The target was an anti-sigma regulatory factor (a Ser/Thr protein kinase) from Marinobacterium: MSDLSLSRGAERSLQIANRHSEIPRMSLWLEQALSDMGVPSAVRFKFDLSANEAVTNIIDYAFSDERGHQIDLQLTLAGGELSLEIIDDGRAFNPLEFEAEPIPVRLEDATPGGLGVKLIRHYMDRCDYRRKDDVNHLVLVCGL

The starting binder was a 112-residue nanobody: EVQLVESGGGLVQAGGSLRLSCVASGITSGSLFGAWYRQPPGNERDWVATIWIIKTYYADSVKGRFTVSRDNAKNTLYLQMNSLEPEDTATYYCWDILKDIWGQGTLVTVSS

The site combined helical surfaces, carrying target Phe45, Leu49, Leu119 and His122, with a loop around Leu115. Two target acids, Asp48 and Glu53, interrupted this largely hydrophobic patch and formed hydrogen bonds with Tyr57 and Trp52 of the binder's CDR2. CDR1, CDR3 and the framework also made contact. Numbering is sequential along each chain and follows no antibody scheme.

All structures and binding effects here were computed, and none was tested by experiment. Each mutant was built on, and compared with, the best design so far, called the parent.

## S31Y/Y57D

S31Y/Y57D was predicted to destabilize the complex severely. Binder Ser31 had rested against target Leu107, while Tyr57 had covered target Phe45, Asp48 and Leu49. The mutant could not be placed reliably, but replacing that ring with a carboxylate beside Asp48 was a plausible cause.

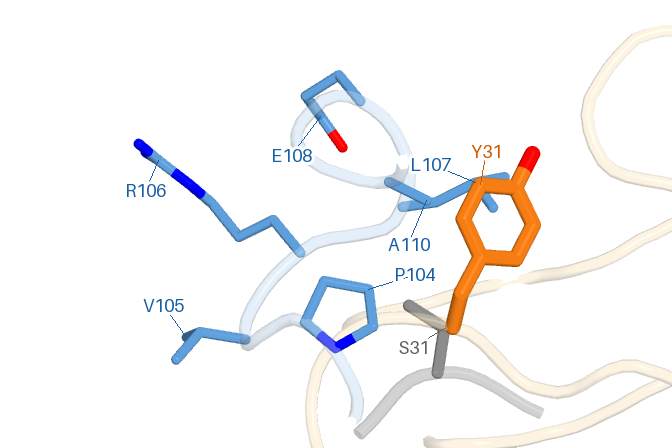
S31Y is overlaid on the parent's pose, with the old side chain gray, the new one orange and target residues, including Val105 and Leu107, blue. Each close-up shows one of several predicted models, with close polar atoms joined by dashes; some don't hold up in repeat predictions, and the text doesn't count them.

## Y57N

Y57N alone was strongly disfavored by the calculation and gave no dependable pose. Asparagine can form hydrogen bonds, but it was probably too short to replace the tyrosine's bond to target Asp48 and too polar to cover Phe45 and Leu49.

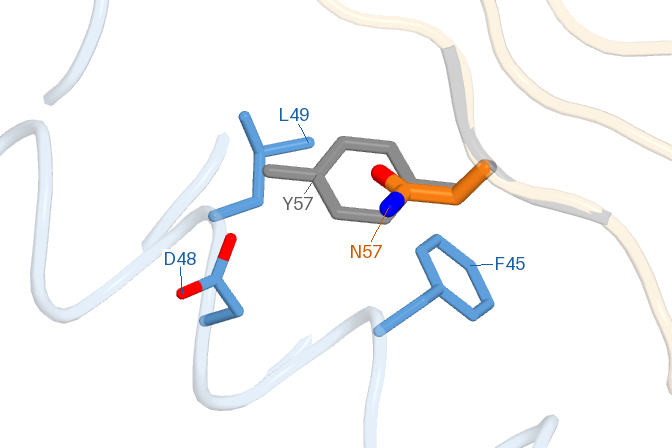
Y57N is overlaid on the parent's pose beside target Phe45, Asp48 and Leu49.

## S29V/Y58R/A59K

Predicted binding was reduced by S29V/Y58R/A59K. Binder Ser29 had made no persistent contact, and Tyr58 and Ala59 had only grazed target Ser41. The mutant's placement was uncertain, and those sparse contacts did not explain the loss.

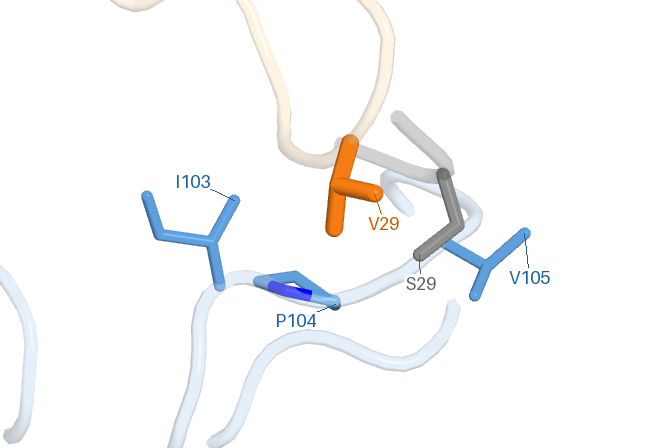
S29V is shown with target Ile103, Pro104 and Val105.

## I97L

The CDR3 swap I97L was predicted to stabilize the complex, and this mutant became the parent. Isoleucine had only brushed target Leu119 and Tyr123, whereas leucine settled against Leu119. Neighboring binder Leu98 also gained a backbone hydrogen bond to target Lys118. Since the two side chains are isomers, the benefit probably came from shape, with the branch moved one carbon outward.

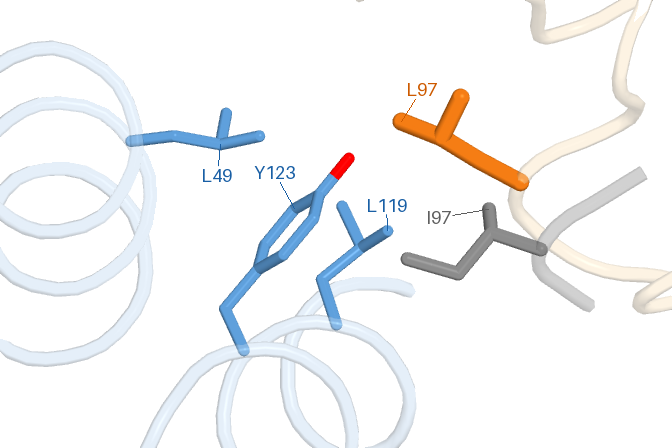
I97L is shown with target Leu49, Leu119 and Tyr123.

## W52L/K55H/W95Q

The calculation strongly disfavored W52L/K55H/W95Q. Binder Trp52 had lain against target Leu49, Leu115 and Leu119 while bonding to Glu53. Binder Lys55 had formed a salt bridge with target Asp48, and Trp95 had leaned on target His122. No reliable pose emerged. Removing two large rings probably cost packing, although the swaps' effects could not be separated.

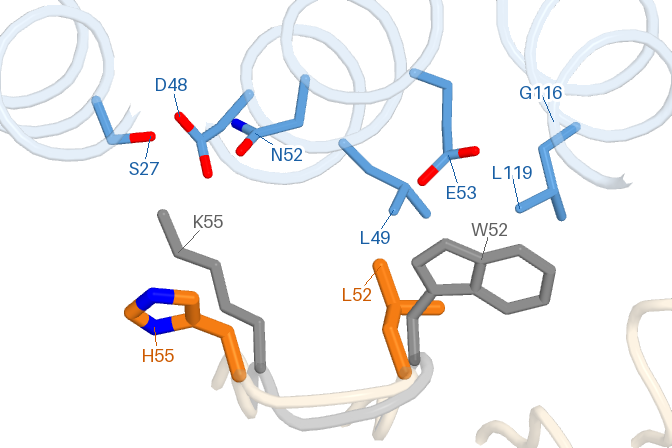
W52L and K55H are overlaid on the parent's pose near target Asp48, Leu49, Glu53 and Leu119.

## W52Y/K99F

With W52Y/K99F, predicted binding was greatly improved, and both swaps were kept. Binder Tyr52 retained the tryptophan's contacts with target Leu49, Leu115 and Leu119 and its hydrogen bond to Glu53, and added bonds to the backbone of target Gly114 and Leu115. Binder position 99 made no lasting contact before or after, so tyrosine seemed the likelier contributor, though it was not tested alone.

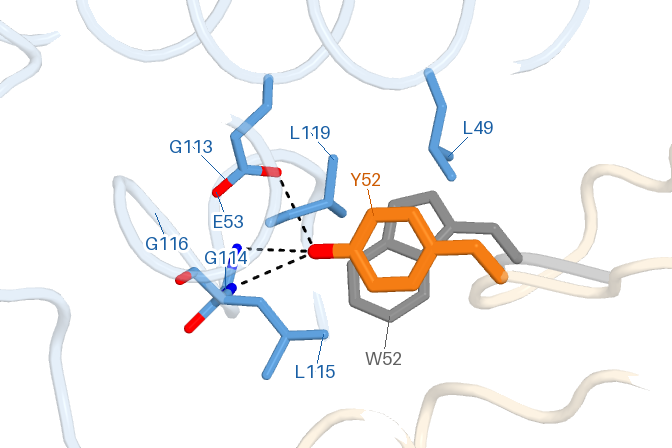
W52Y is shown with target Leu49, Glu53, Gly114, Leu115 and Leu119.

## F33K

F33K sharply reduced predicted binding. In the parent, this CDR1 phenylalanine had nestled against target Leu115 and Tyr123. The mutant had no trustworthy pose, but lysine would presumably have brought an unpaired charge onto that hydrophobic surface.

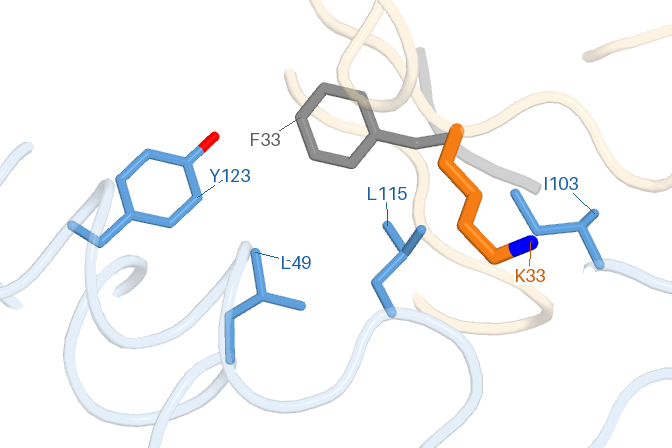
F33K is overlaid on the parent's pose near target Leu49, Leu115 and Tyr123.

## T50V/Y52F/L97I

T50V/Y52F/L97I was predicted to destabilize the complex greatly, and its binding mode was unresolved. Binder Thr50, which had met target Phe45, lost its hydroxyl, as did Tyr52, which had bonded to target Glu53 and the loop backbone. The third swap undid the earlier change beside target Leu119. Each looked conservative, and any could have contributed.

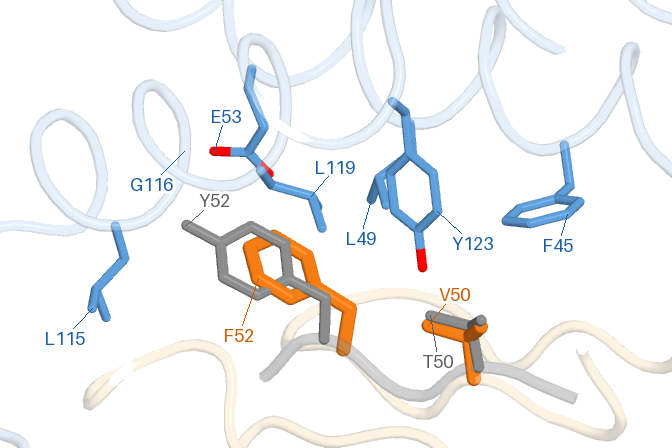
Y52F and T50V are shown with target Phe45, Leu49, Glu53 and Leu115.

## Y52H

Y52H was disfavored by the calculation. Histidine still bonded to target Glu53 and touched Leu49 and Leu119, but it lost the packing against Leu115 and the bonds to the loop backbone. Satisfying Glu53 was apparently not enough without the tyrosine's reach to the loop.

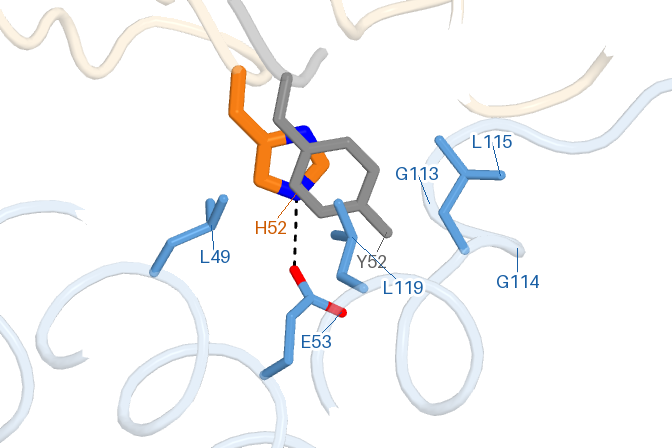
Y52H is shown with target Leu49, Glu53, Gly114 and Leu115.

## F33L/K55L/L98E

Predicted binding was improved by F33L/K55L/L98E, which became the parent. Binder Leu33 kept target Leu115 and Tyr123 and also reached Leu49 and Leu119. Binder Leu55 lay against target Asn52, giving up the lysine's links to Ser27 and Asp48. Binder Glu98 lost target Leu115 but kept its contact with Ile103 and its backbone bond to Lys118.

Nearby, binder Leu32 picked up target Leu115, and Tyr52 gained contact with target Pro112 and a bond to the Gly113 backbone. Broader packing may have outweighed the lost salt bridge.

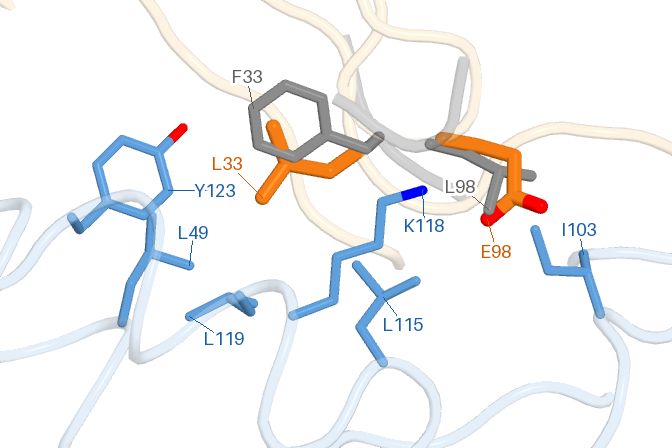
F33L and L98E are shown with target Leu49, Ile103, Leu115, Lys118 and Leu119.

## S31F/W95F/L97Q

S31F/W95F/L97Q was predicted to destabilize the complex. Binder Phe95 no longer held target His122, while Gln97 hydrogen-bonded to that histidine but left target Leu119. Binder Leu33 also lost Leu119, and Glu98 lost its bond to target Lys118. Position 31 still only skimmed target Leu107. The new polar bond apparently did not repay the looser packing.

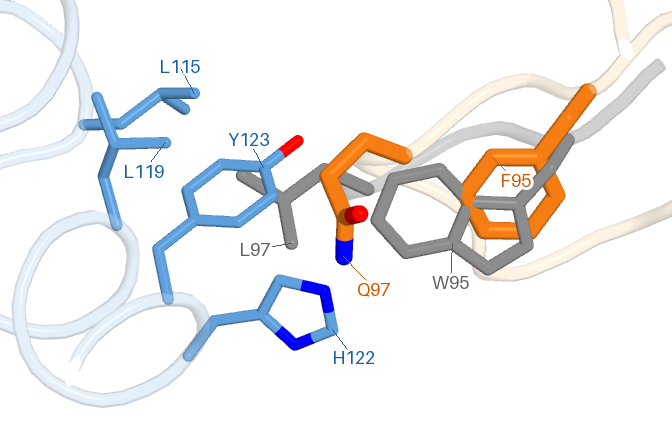
L97Q and W95F are shown with target Leu115, Leu119, His122 and Tyr123.

## I53R/I54T/T56I

The calculation favored I53R/I54T/T56I, and all three swaps were carried forward. Binder Ile53 had pressed against target Ala110, Thr111 and Pro112, whereas arginine only brushed that loop and Glu53. Positions 54 and 56 made no consistent contact in either design. Binder Tyr57 gained a hydrogen bond to the backbone of target Leu49, but Tyr52 lost target Pro112 and its bonds to Gly113 and Gly114. Attraction between the arginine and Glu53 may have helped, but these mixed changes did not clearly explain the gain.

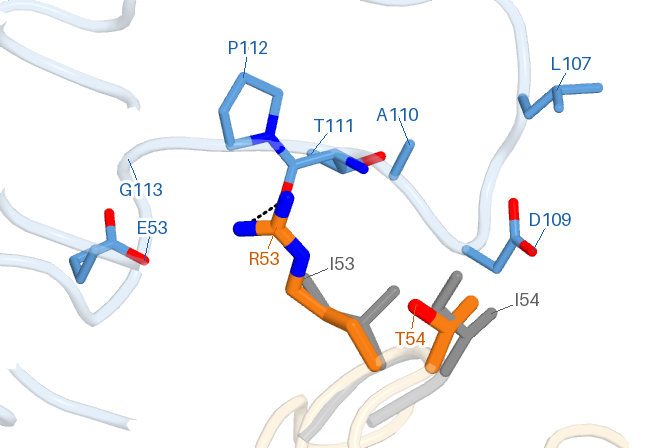
I53R and I54T are shown with target Glu53, Ala110, Thr111 and Pro112.

## L33Y

L33Y left predicted binding essentially unchanged, so the parent was retained. Tyrosine kept the contact with target Leu119 and added packing and a hydrogen bond with Tyr123, while binder Leu97 gained contact with target Lys118. The cost of stripping water from the hydroxyl may have offset these additions.

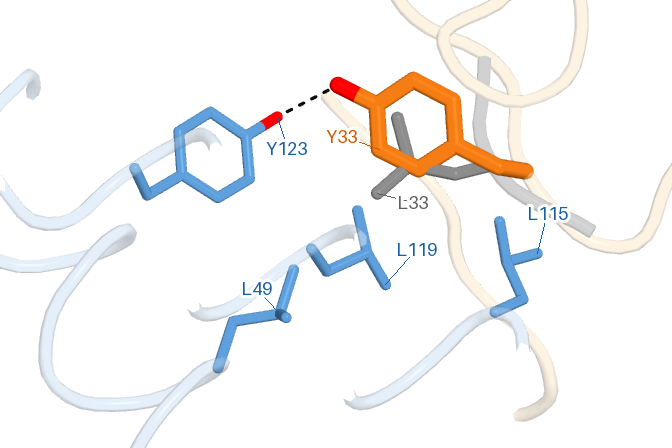
L33Y is shown with target Leu49, Leu115, Leu119 and Tyr123.

## L32G/Y52L

Predicted binding fell steeply with L32G/Y52L. Glycine at binder position 32 gave up target Leu115. Leucine at 52 kept only target Leu49, losing Leu115, Leu119 and the bond to Glu53. Both swaps thus withdrew from Leu115, which may have compounded the damage.

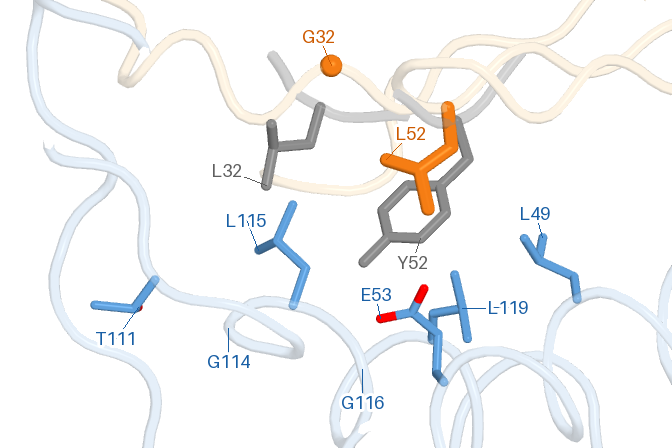
Y52L and L32G are shown with target Leu49, Glu53, Leu115 and Leu119.

## L32M/Y52L

L32M/Y52L was strongly disfavored by the calculation and could not be positioned with confidence. Keeping a large hydrophobic residue at binder position 32 brought no rescue, which pointed to the shared loss of Tyr52 without isolating it.

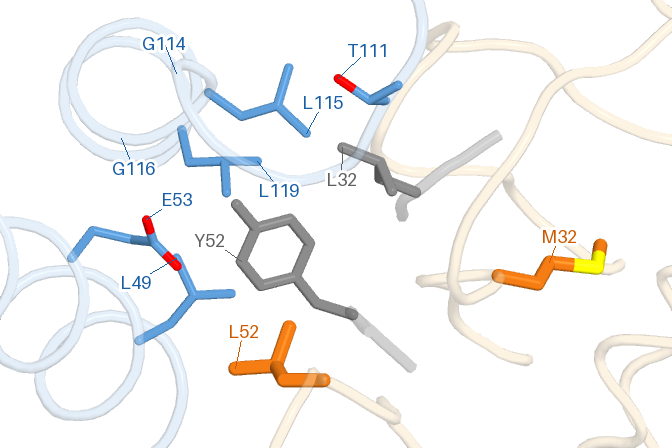
Y52L and L32M are shown with target Leu49, Glu53, Leu115 and Leu119.

## R53H/A59T

R53H/A59T was about neutral in the calculation and was not kept. Binder His53 bonded to the backbone of target Gly113, and Thr59 to target Ser41, where both positions had made only glancing contact. Such bonds may merely have replaced equivalent ones to water.

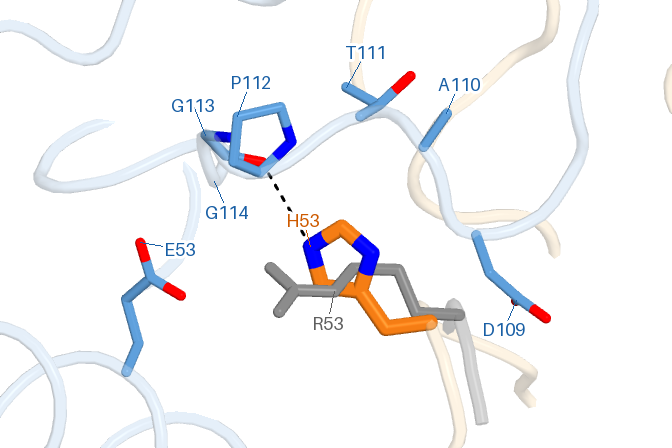
R53H is shown with target Glu53, Pro112 and Gly113.

## L32K/Y52V

L32K/Y52V reduced predicted binding. Binder Lys32 let go of target Leu115, and Val52 touched only target Leu49, with no group to offer Glu53. The contacts resembled those of L32G/Y52L and did not explain why this penalty was smaller.

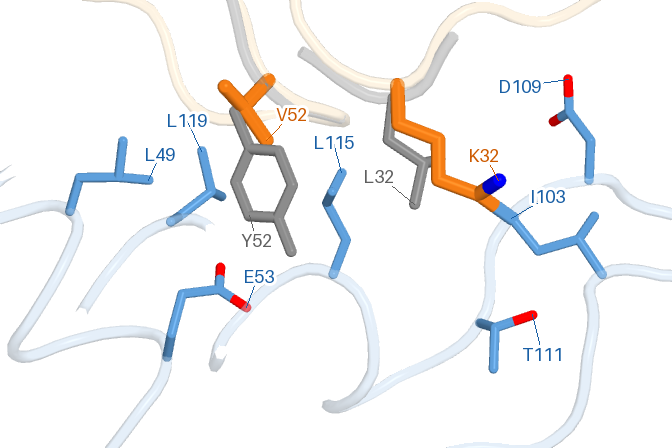
Y52V and L32K are shown with target Leu49, Glu53, Leu115 and Leu119.

## The design and its lessons

The best design combined I97L, W52Y/K99F, F33L/K55L/L98E and I53R/I54T/T56I. Its interface was confidently modeled, and its predicted binding was far better than that of the starting nanobody.

Its sequence was: EVQLVESGGGLVQAGGSLRLSCVASGITSGSLLGAWYRQPPGNERDWVATIYRTLIYYADSVKGRFTVSRDNAKNTLYLQMNSLEPEDTATYYCWDLEFDIWGQGTLVTVSS

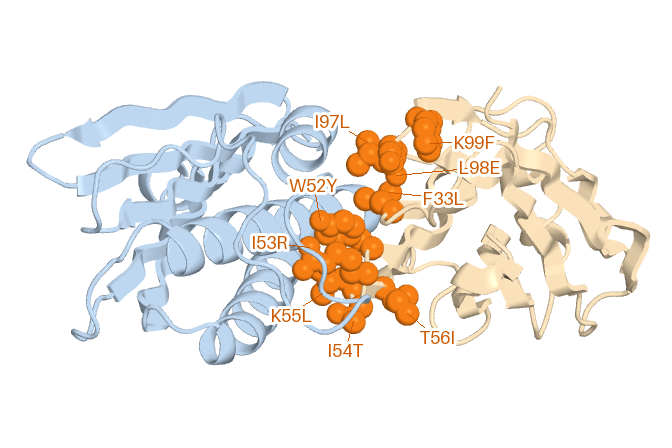
The whole final complex is shown with the target pale blue, the binder pale orange and the side chains that differ from the start as orange spheres.

The predictions favored two CDR2 tyrosines, each pairing hydrophobic packing with a hydrogen bond to an acid. Binder Tyr52 met target Leu49, Leu115, Leu119 and Glu53, while binder Tyr57 met target Phe45, Leu49 and Asp48. Around them, the favored design placed Leu32 on target Leu115, Leu33 and Leu97 on target Leu119, Leu55 on target Asn52, and Trp95 on target His122. Position 33 accepted leucine or an aromatic ring. Binder Trp47 and Thr50 covered target Phe45, and binder Asp60 paired with target Arg44, though none of these was probed alone.

The calculations argued against shrinking either tyrosine or putting lysine at position 33, and mutants that included glutamine at 95 or 97 also fared worse. The salt bridge from position 55 appeared dispensable, and extra hydrogen bonds from positions 33, 53 and 59 brought no clear predicted gain.